Substitutions in a minibinder against an Alicyclobacillus NUDIX domain-containing protein

The target, a NUDIX domain-containing protein from Alicyclobacillus: MREQMKPWPKAFGFHTDEDKARARPHSVLVFPVLFHNVVWVHHSQRGWEVPGGKLESGEDVLSAVRRESYEEAGLTLGHITWVAEYQILVEGQAVPKWVYLADVIDVQARPTWSEIDDVRLFHPNLSPDMAKVFDYISPIMKDIVYERVWPIVARAARIGSVEEACL

The starting minibinder, 81 residues long: DVEEKIREIRRQLKELKEELKKGNREAILKRLQELYLKLPELMNFSPGEVENGHVRFAITRERVEKLFEEFEALFEEVLSL

Here is the predicted structure of the unmutated complex.
Amino acid sequence: MREQMKPWPKAFGFHTDEDKARARPHSVLVFPVLFHNVVWVHHSQRGWEVPGGKLESGEDVLSAVRRESYEEAGLTLGHITWVAEYQILVEGQAVPKWVYLADVIDVQARPTWSEIDDVRLFHPNLSPDMAKVFDYISPIMKDIVYERVWPIVARAARIGSVEEACL
Amino acid sequence: DVEEKIREIRRQLKELKEELKKGNREAILKRLQELYLKLPELMNFSPGEVENGHVRFAITRERVEKLFEEFEALFEEVLSL
Repeated sequence: MREQMKPWPKAFGFHTDEDKARARPHSVLVFPVLFHNVVWVHHSQRGWEVPGGKLESGEDVLSAVRRESYEEAGLTLGHITWVAEYQILVEGQAVPKWVYLADVIDVQARPTWSEIDDVRLFHPNLSPDMAKVFDYISPIMKDIVYERVWPIVARAARIGSVEEACL
Repeated sequence: DVEEKIREIRRQLKELKEELKKGNREAILKRLQELYLKLPELMNFSPGEVENGHVRFAITRERVEKLFEEFEALFEEVLSL
């Protein structure tokens, strides 16, 4: 199980300055806020994480955010806010990833064809410290990214609105 | 049912708090993470229902928050061992 996994690429170059972001990300990560909680998804191999994935060819970035949230968690999003950019190495090349917060305005049964096999509301007090020590949390959530964005994610969930929590 | 789940979670938190006095940090952490996964079950929602007042959300937000506060406090105690 854990012996099969290679080290996940570490995040680096984390920043929150939209003016310095690349023109386009390779993939997105979405923190959906619903009922003062955050929607997490269970990846069959990695564990609990949040919706996200690669952009498709020619796809608008916000379309990818909405598509991944629907495909993985059955969510329809309202207000969407860009939070951060970071990078990972893929075959020696840095590729940018973008982090979003989003309000959830509808929930439907998710499609069943993805590697995501469960969806749950998690309380925002699932801190980075807990995530690092809990075995069932995806490596993606054990890295610097969650640690850096967790304060704003928790604030938005506590308020119950990404739009109202606007940075 | 939601009330039975809350009582079971609180009972287990009490047991873990007593076991903390014995100092077995790693065993307690394993039980805490298993117990943490039961908390999202209190937040179940039906597809297409976004409104407050769904039966599965009959538990008040205050009770849920208090339960998470109790959990977090115990987690912090365990990390300090």

The site lay mostly on target loops. Binder helices 2 and 3 faced the target stretch from Arg120 to Tyr136, which mixes hydrophobic side chains with polar and charged ones. The binder loop between those helices reached toward target Phe35, Val107 and Ala109. All structures and outcomes here were computed, not measured. Each trial was compared with the parent sequence, meaning the best design up to that point.

Trial 1 made P47G+F57M in the binder loop, where Pro47 had rested on target Ala109 and Phe57 on target Phe35 and Leu121. The pair came out behind in the prediction and was dropped. Neither new residue held a steady contact. Lost packing or a more flexible loop could have been responsible.

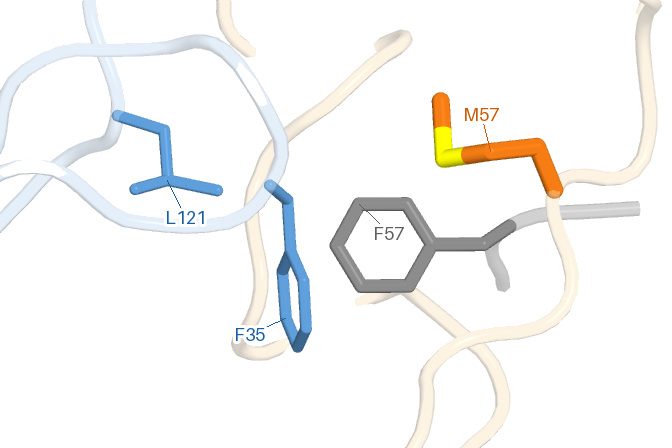
F57M beside target Phe35 and Leu121, with the old side chain gray, the new one orange and target residues blue. Each close-up shows one of several predicted models, with close polar atoms joined by dashes; the text counts only contacts that most of the models share.

Trial 2 tested Q33L in helix 2. Binder Gln33 had lain against target Phe134, Asp135 and Tyr136, hydrogen bonding to the Asp135 backbone and, through its own backbone, to Tyr136. Predicted affinity decreased sharply, and Gln33 stayed. The variant could not be placed reliably on the target, perhaps because leucine's side chain cannot hydrogen bond.

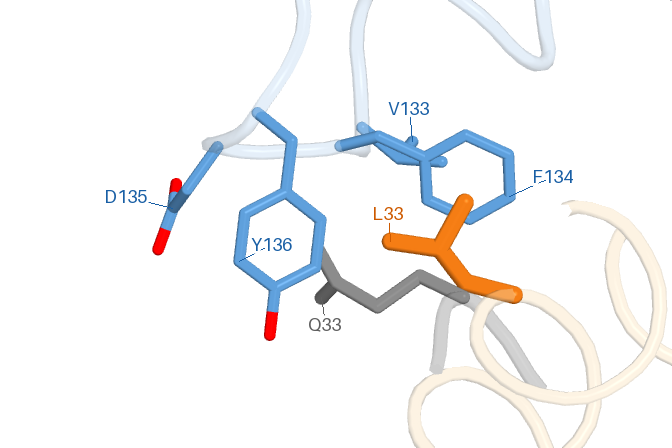
Q33L with target Val133, Phe134, Asp135 and Tyr136.

Trial 3, R61T, replaced a helix 3 arginine that had touched and hydrogen bonded to target His36. The prediction was essentially unchanged, so the parent sequence stood. Binder Thr61 made no lasting contact, suggesting that the His36 interaction was dispensable.

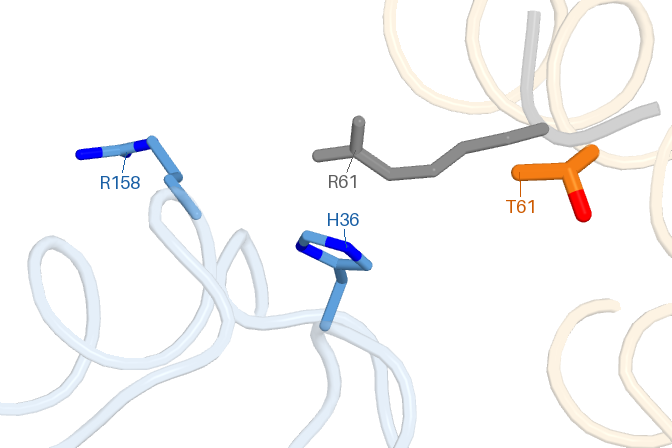
R61T with target His36 and Arg158.

Trial 4 introduced L37N in helix 2, where the leucine had packed against target Tyr136. It came out far behind in the prediction and was discarded. No dependable binding arrangement emerged. A polar amide was probably a poor replacement for a hydrophobic side chain beside that ring.

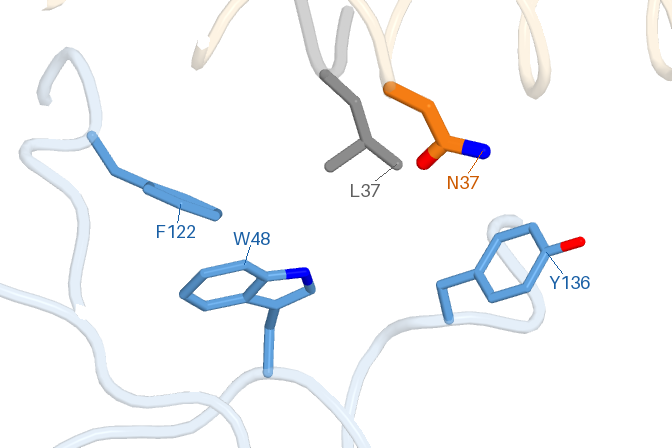
L37N with target Trp48, Phe122 and Tyr136.

Trial 5, E49A+E51M, changed two binder loop glutamates that had no steady target contact. Predicted affinity increased, and this became the parent sequence. Binder Ala49 remained unengaged and Met51 only grazed target Asp106, so the contacts explained little. Removing negative charge near that aspartate may have helped.

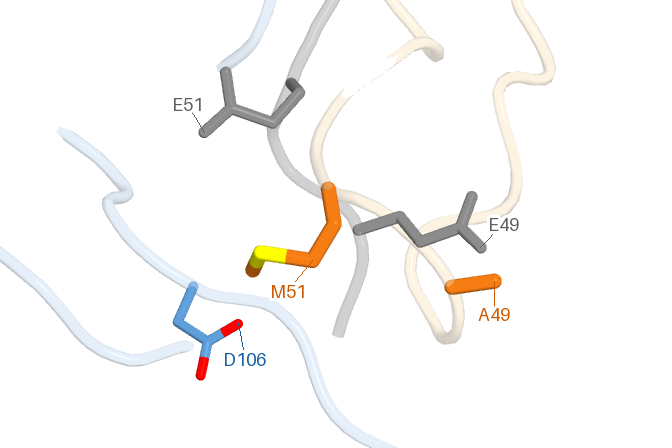
E49A+E51M with target Asp106.

Trial 6 made F68G in helix 3, removing a ring that had leaned on target His123. The variant came out ahead in the prediction and was carried forward. Binder Gly68 merely brushed target Asn125. Glycine usually destabilizes helices, and no new packing explained the gain, but the ring may have crowded this target loop.

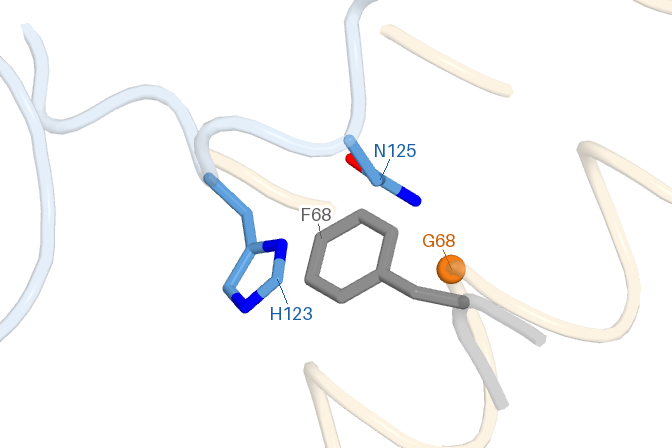
F68G with target His123 and Asn125.

Trial 7 tried E65Y+G68K, where binder Glu65 had contacted target His123 and Gly68 had skimmed target Asn125. A large decrease in predicted affinity ruled the pair out. Binder Tyr65 found no steady partner, and Lys68 met target Pro124. The binder shifted, and its Gln33 lost hold of target Asp135. Bulk at position 68 may again have been unwelcome, although its effect was not isolated.

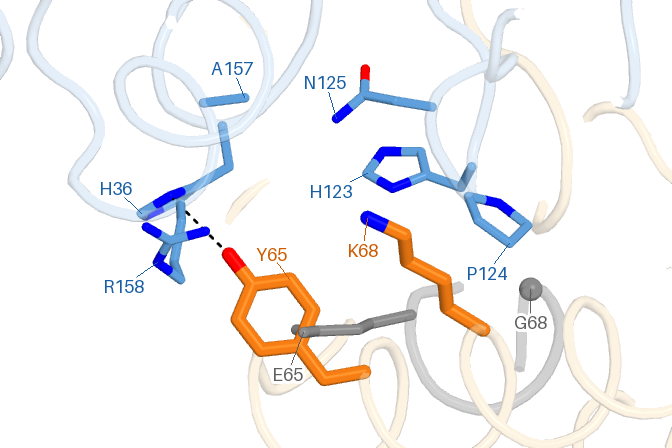
E65Y+G68K with target residues including His123, Pro124 and Asn125.

Trial 8 was Y36F+P47A. Binder Tyr36 had nestled among target Phe122, Leu126, Met130 and Phe134 while hydrogen bonding to Asn125, and binder Pro47 had touched target Gln108 and Ala109. Predicted affinity decreased, and neither substitution was kept. Phe36 retained only target Leu126 and Phe134, and Ala47 only Gln108. The missing hydroxyl was a plausible cause, since its hydrogen bond may have positioned the ring.

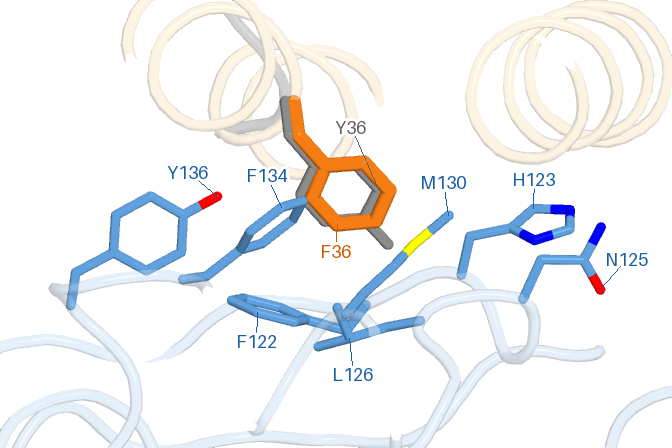
Y36F with target residues including Phe122, Asn125, Leu126, Met130 and Phe134.

In trial 9, P47Q+E69K replaced the same proline and a helix 3 glutamate that had scarcely reached target Asn125. The variant came out about level in the prediction and was not adopted. Neither new residue engaged the target steadily. The proline's contacts thus seemed expendable, pointing tentatively to F57M and Y36F as the costlier substitutions in trials 1 and 8.

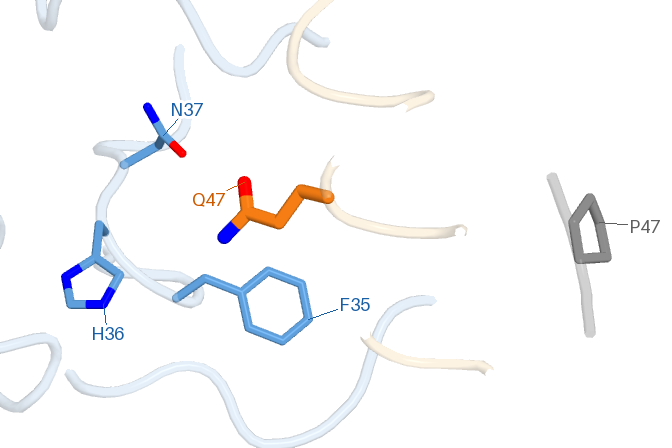
P47Q with target Phe35, His36 and Asn37, the old binder overlaid on the new pose.

Trial 10 tested S46T+F75R. Binder Ser46 had lightly touched target Val107, while Phe75 in helix 3 had sat against target Asp129, Met130, Val133 and Phe134. This design fell behind in the prediction and was set aside. Thr46 behaved like the serine. Arg75 formed a salt bridge with target Asp129 and kept Met130 but lost Val133 and Phe134, so the charge pair apparently did not repay the lost hydrophobic packing.

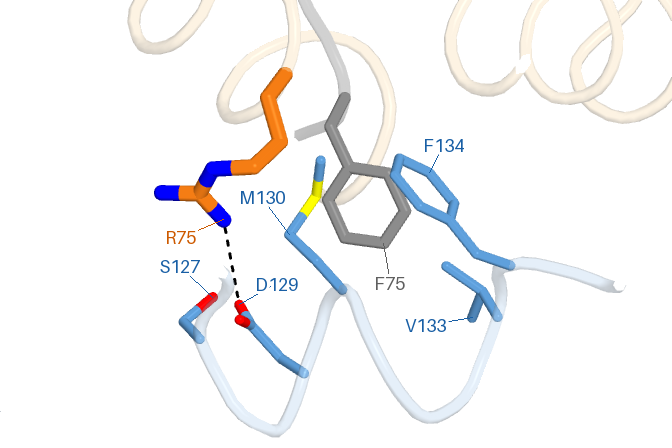
F75R with target Ser127, Asp129, Met130, Val133 and Phe134.

Trial 11 made E34Y+E41F in helix 2, where Glu34 had grazed target Tyr136 and Glu41 had lacked a steady partner. Predicted affinity hardly moved, leaving the parent sequence in place. Tyr34 brushed target Asp135, and Phe41 settled on target Arg120 and Leu121. Binder Leu29 and Pro40 lost contacts, however, which may have cancelled any gain.

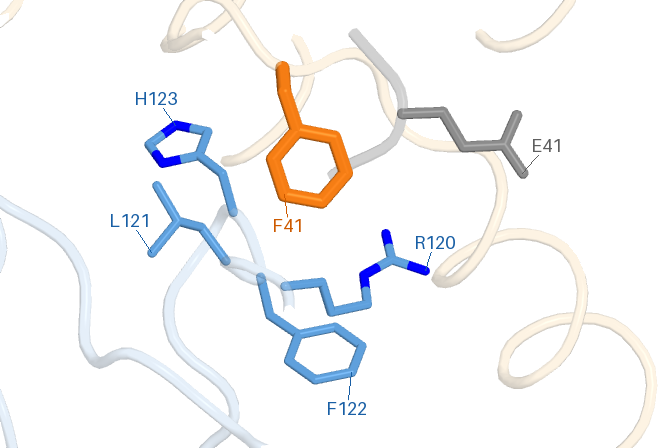
E41F with target Arg120 through His123, the old binder overlaid on the new pose.

Trial 12 introduced Y36M+L37W. Binder Tyr36 had occupied the target patch around Phe122 and Phe134, while Leu37 had touched target Trp48 and Tyr136 and hydrogen bonded through its backbone to Arg120. Predicted affinity decreased steeply, and the pair was rejected. The modelled complex was too uncertain to assign contacts. Losing the tyrosine, forcing in a tryptophan, or both could have spoiled the fit.

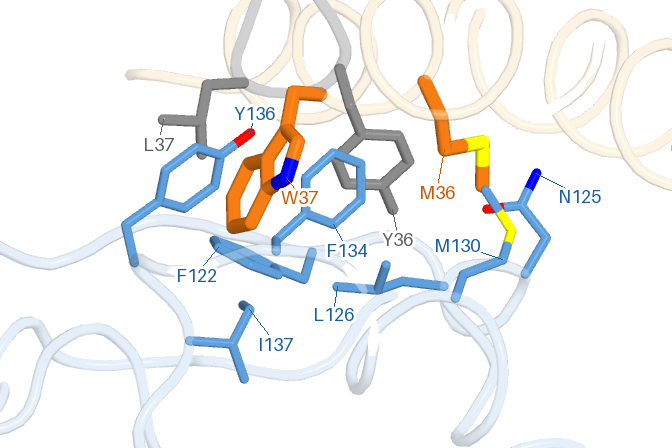
Y36M+L37W with target residues including Phe122, Leu126, Phe134 and Tyr136.

Trial 13, E65P+F75Y, altered the binder glutamate beside target His123 and the phenylalanine on the target's Met130 and Phe134 patch. The prediction put it far behind, and it was not kept. Pro65 barely reached His123, while Tyr75 lost target Asp129 and Val133. Proline may have distorted helix 3, and the added hydroxyl may have fitted poorly.

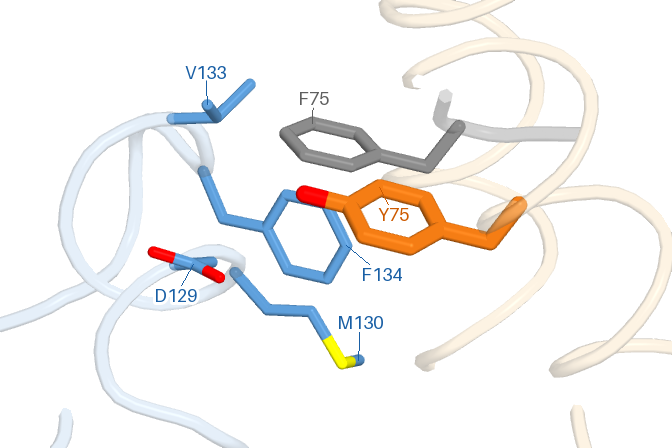
F75Y with target Asp129, Met130, Val133 and Phe134.

Trial 14 tested Q33E+P40S in helix 2. Binder Gln33 had held target Phe134 through Tyr136, and Pro40 had rested on target Arg120 and Phe122. The pair came out ahead in the prediction and became the parent sequence. Glu33 preserved the hydrogen bonds despite the like charge of target Asp135, which gained a salt bridge with binder Lys30. Ser40 kept target Phe122 and hydrogen bonded to the His123 backbone, while binder Tyr36 and Val64 also gained contacts with His123. These additions probably outweighed the repulsion, though neither substitution was tested alone.

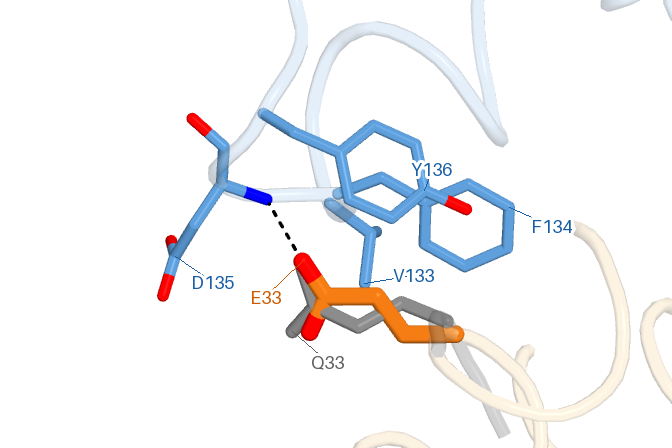
Q33E with target Val133, Phe134, Asp135 and Tyr136.

Trial 15, K17E+N44T, changed residues in binder helix 1 and the loop, neither in steady contact with the target. Predicted affinity stayed about the same, and the parent sequence was retained. Both replacements also lacked steady partners, and new contacts from elsewhere in the loop to target Asp106 and Glu163 brought no evident benefit.

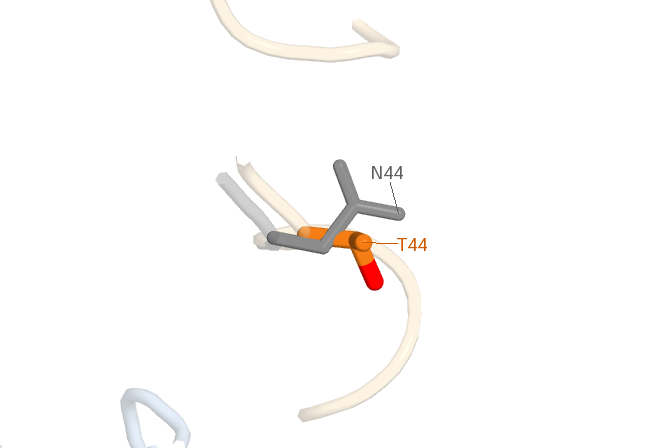
N44T, with no target residue near enough to draw.

The best design overall carried Q33E+P40S+E49A+E51M+F68G. It came out far ahead of the starting design in the prediction, with a confidently modelled interface.

Its sequence: DVEEKIREIRRQLKELKEELKKGNREAILKRLEELYLKLSELMNFSPGAVMNGHVRFAITRERVEKLGEEFEALFEEVLSL

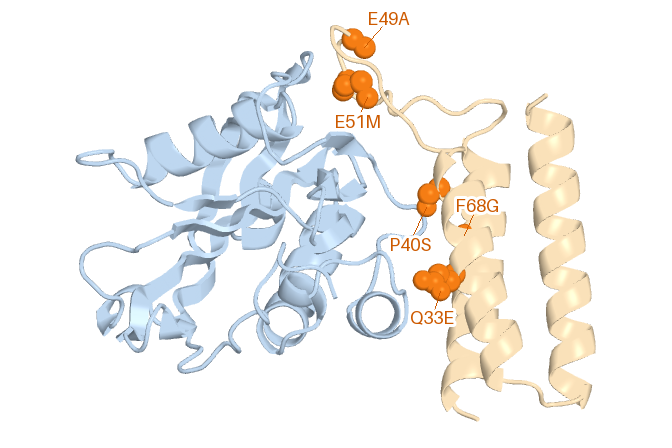
The final complex, with the target pale blue, the binder pale orange and side chains that differ from the start as orange spheres.

The predictions favored a binder that covered the target's hydrophobic surface at Phe122, Leu126, Met130, Phe134 and Tyr136 while hydrogen bonding to the neighboring backbone. On the binder, that meant tyrosine at 36, offering both a ring and a hydroxyl, leucine at 37, phenylalanine at 75, and a hydrogen-bonding glutamine or glutamate at 33. They also favored serine at 40 together with Glu33, glycine at 68, and uncharged residues at 49 and 51 as a pair. Binder Phe45 packed against target Val107 and Val119 through Leu121 but was never varied.

The clearest choices to avoid, by prediction, were a nonpolar leucine at binder position 33 and a polar asparagine at 37. Paired substitutions also cautioned against replacing Tyr36, Phe57 or Phe75, adding bulk at 37 or 68, and putting proline or tyrosine at 65.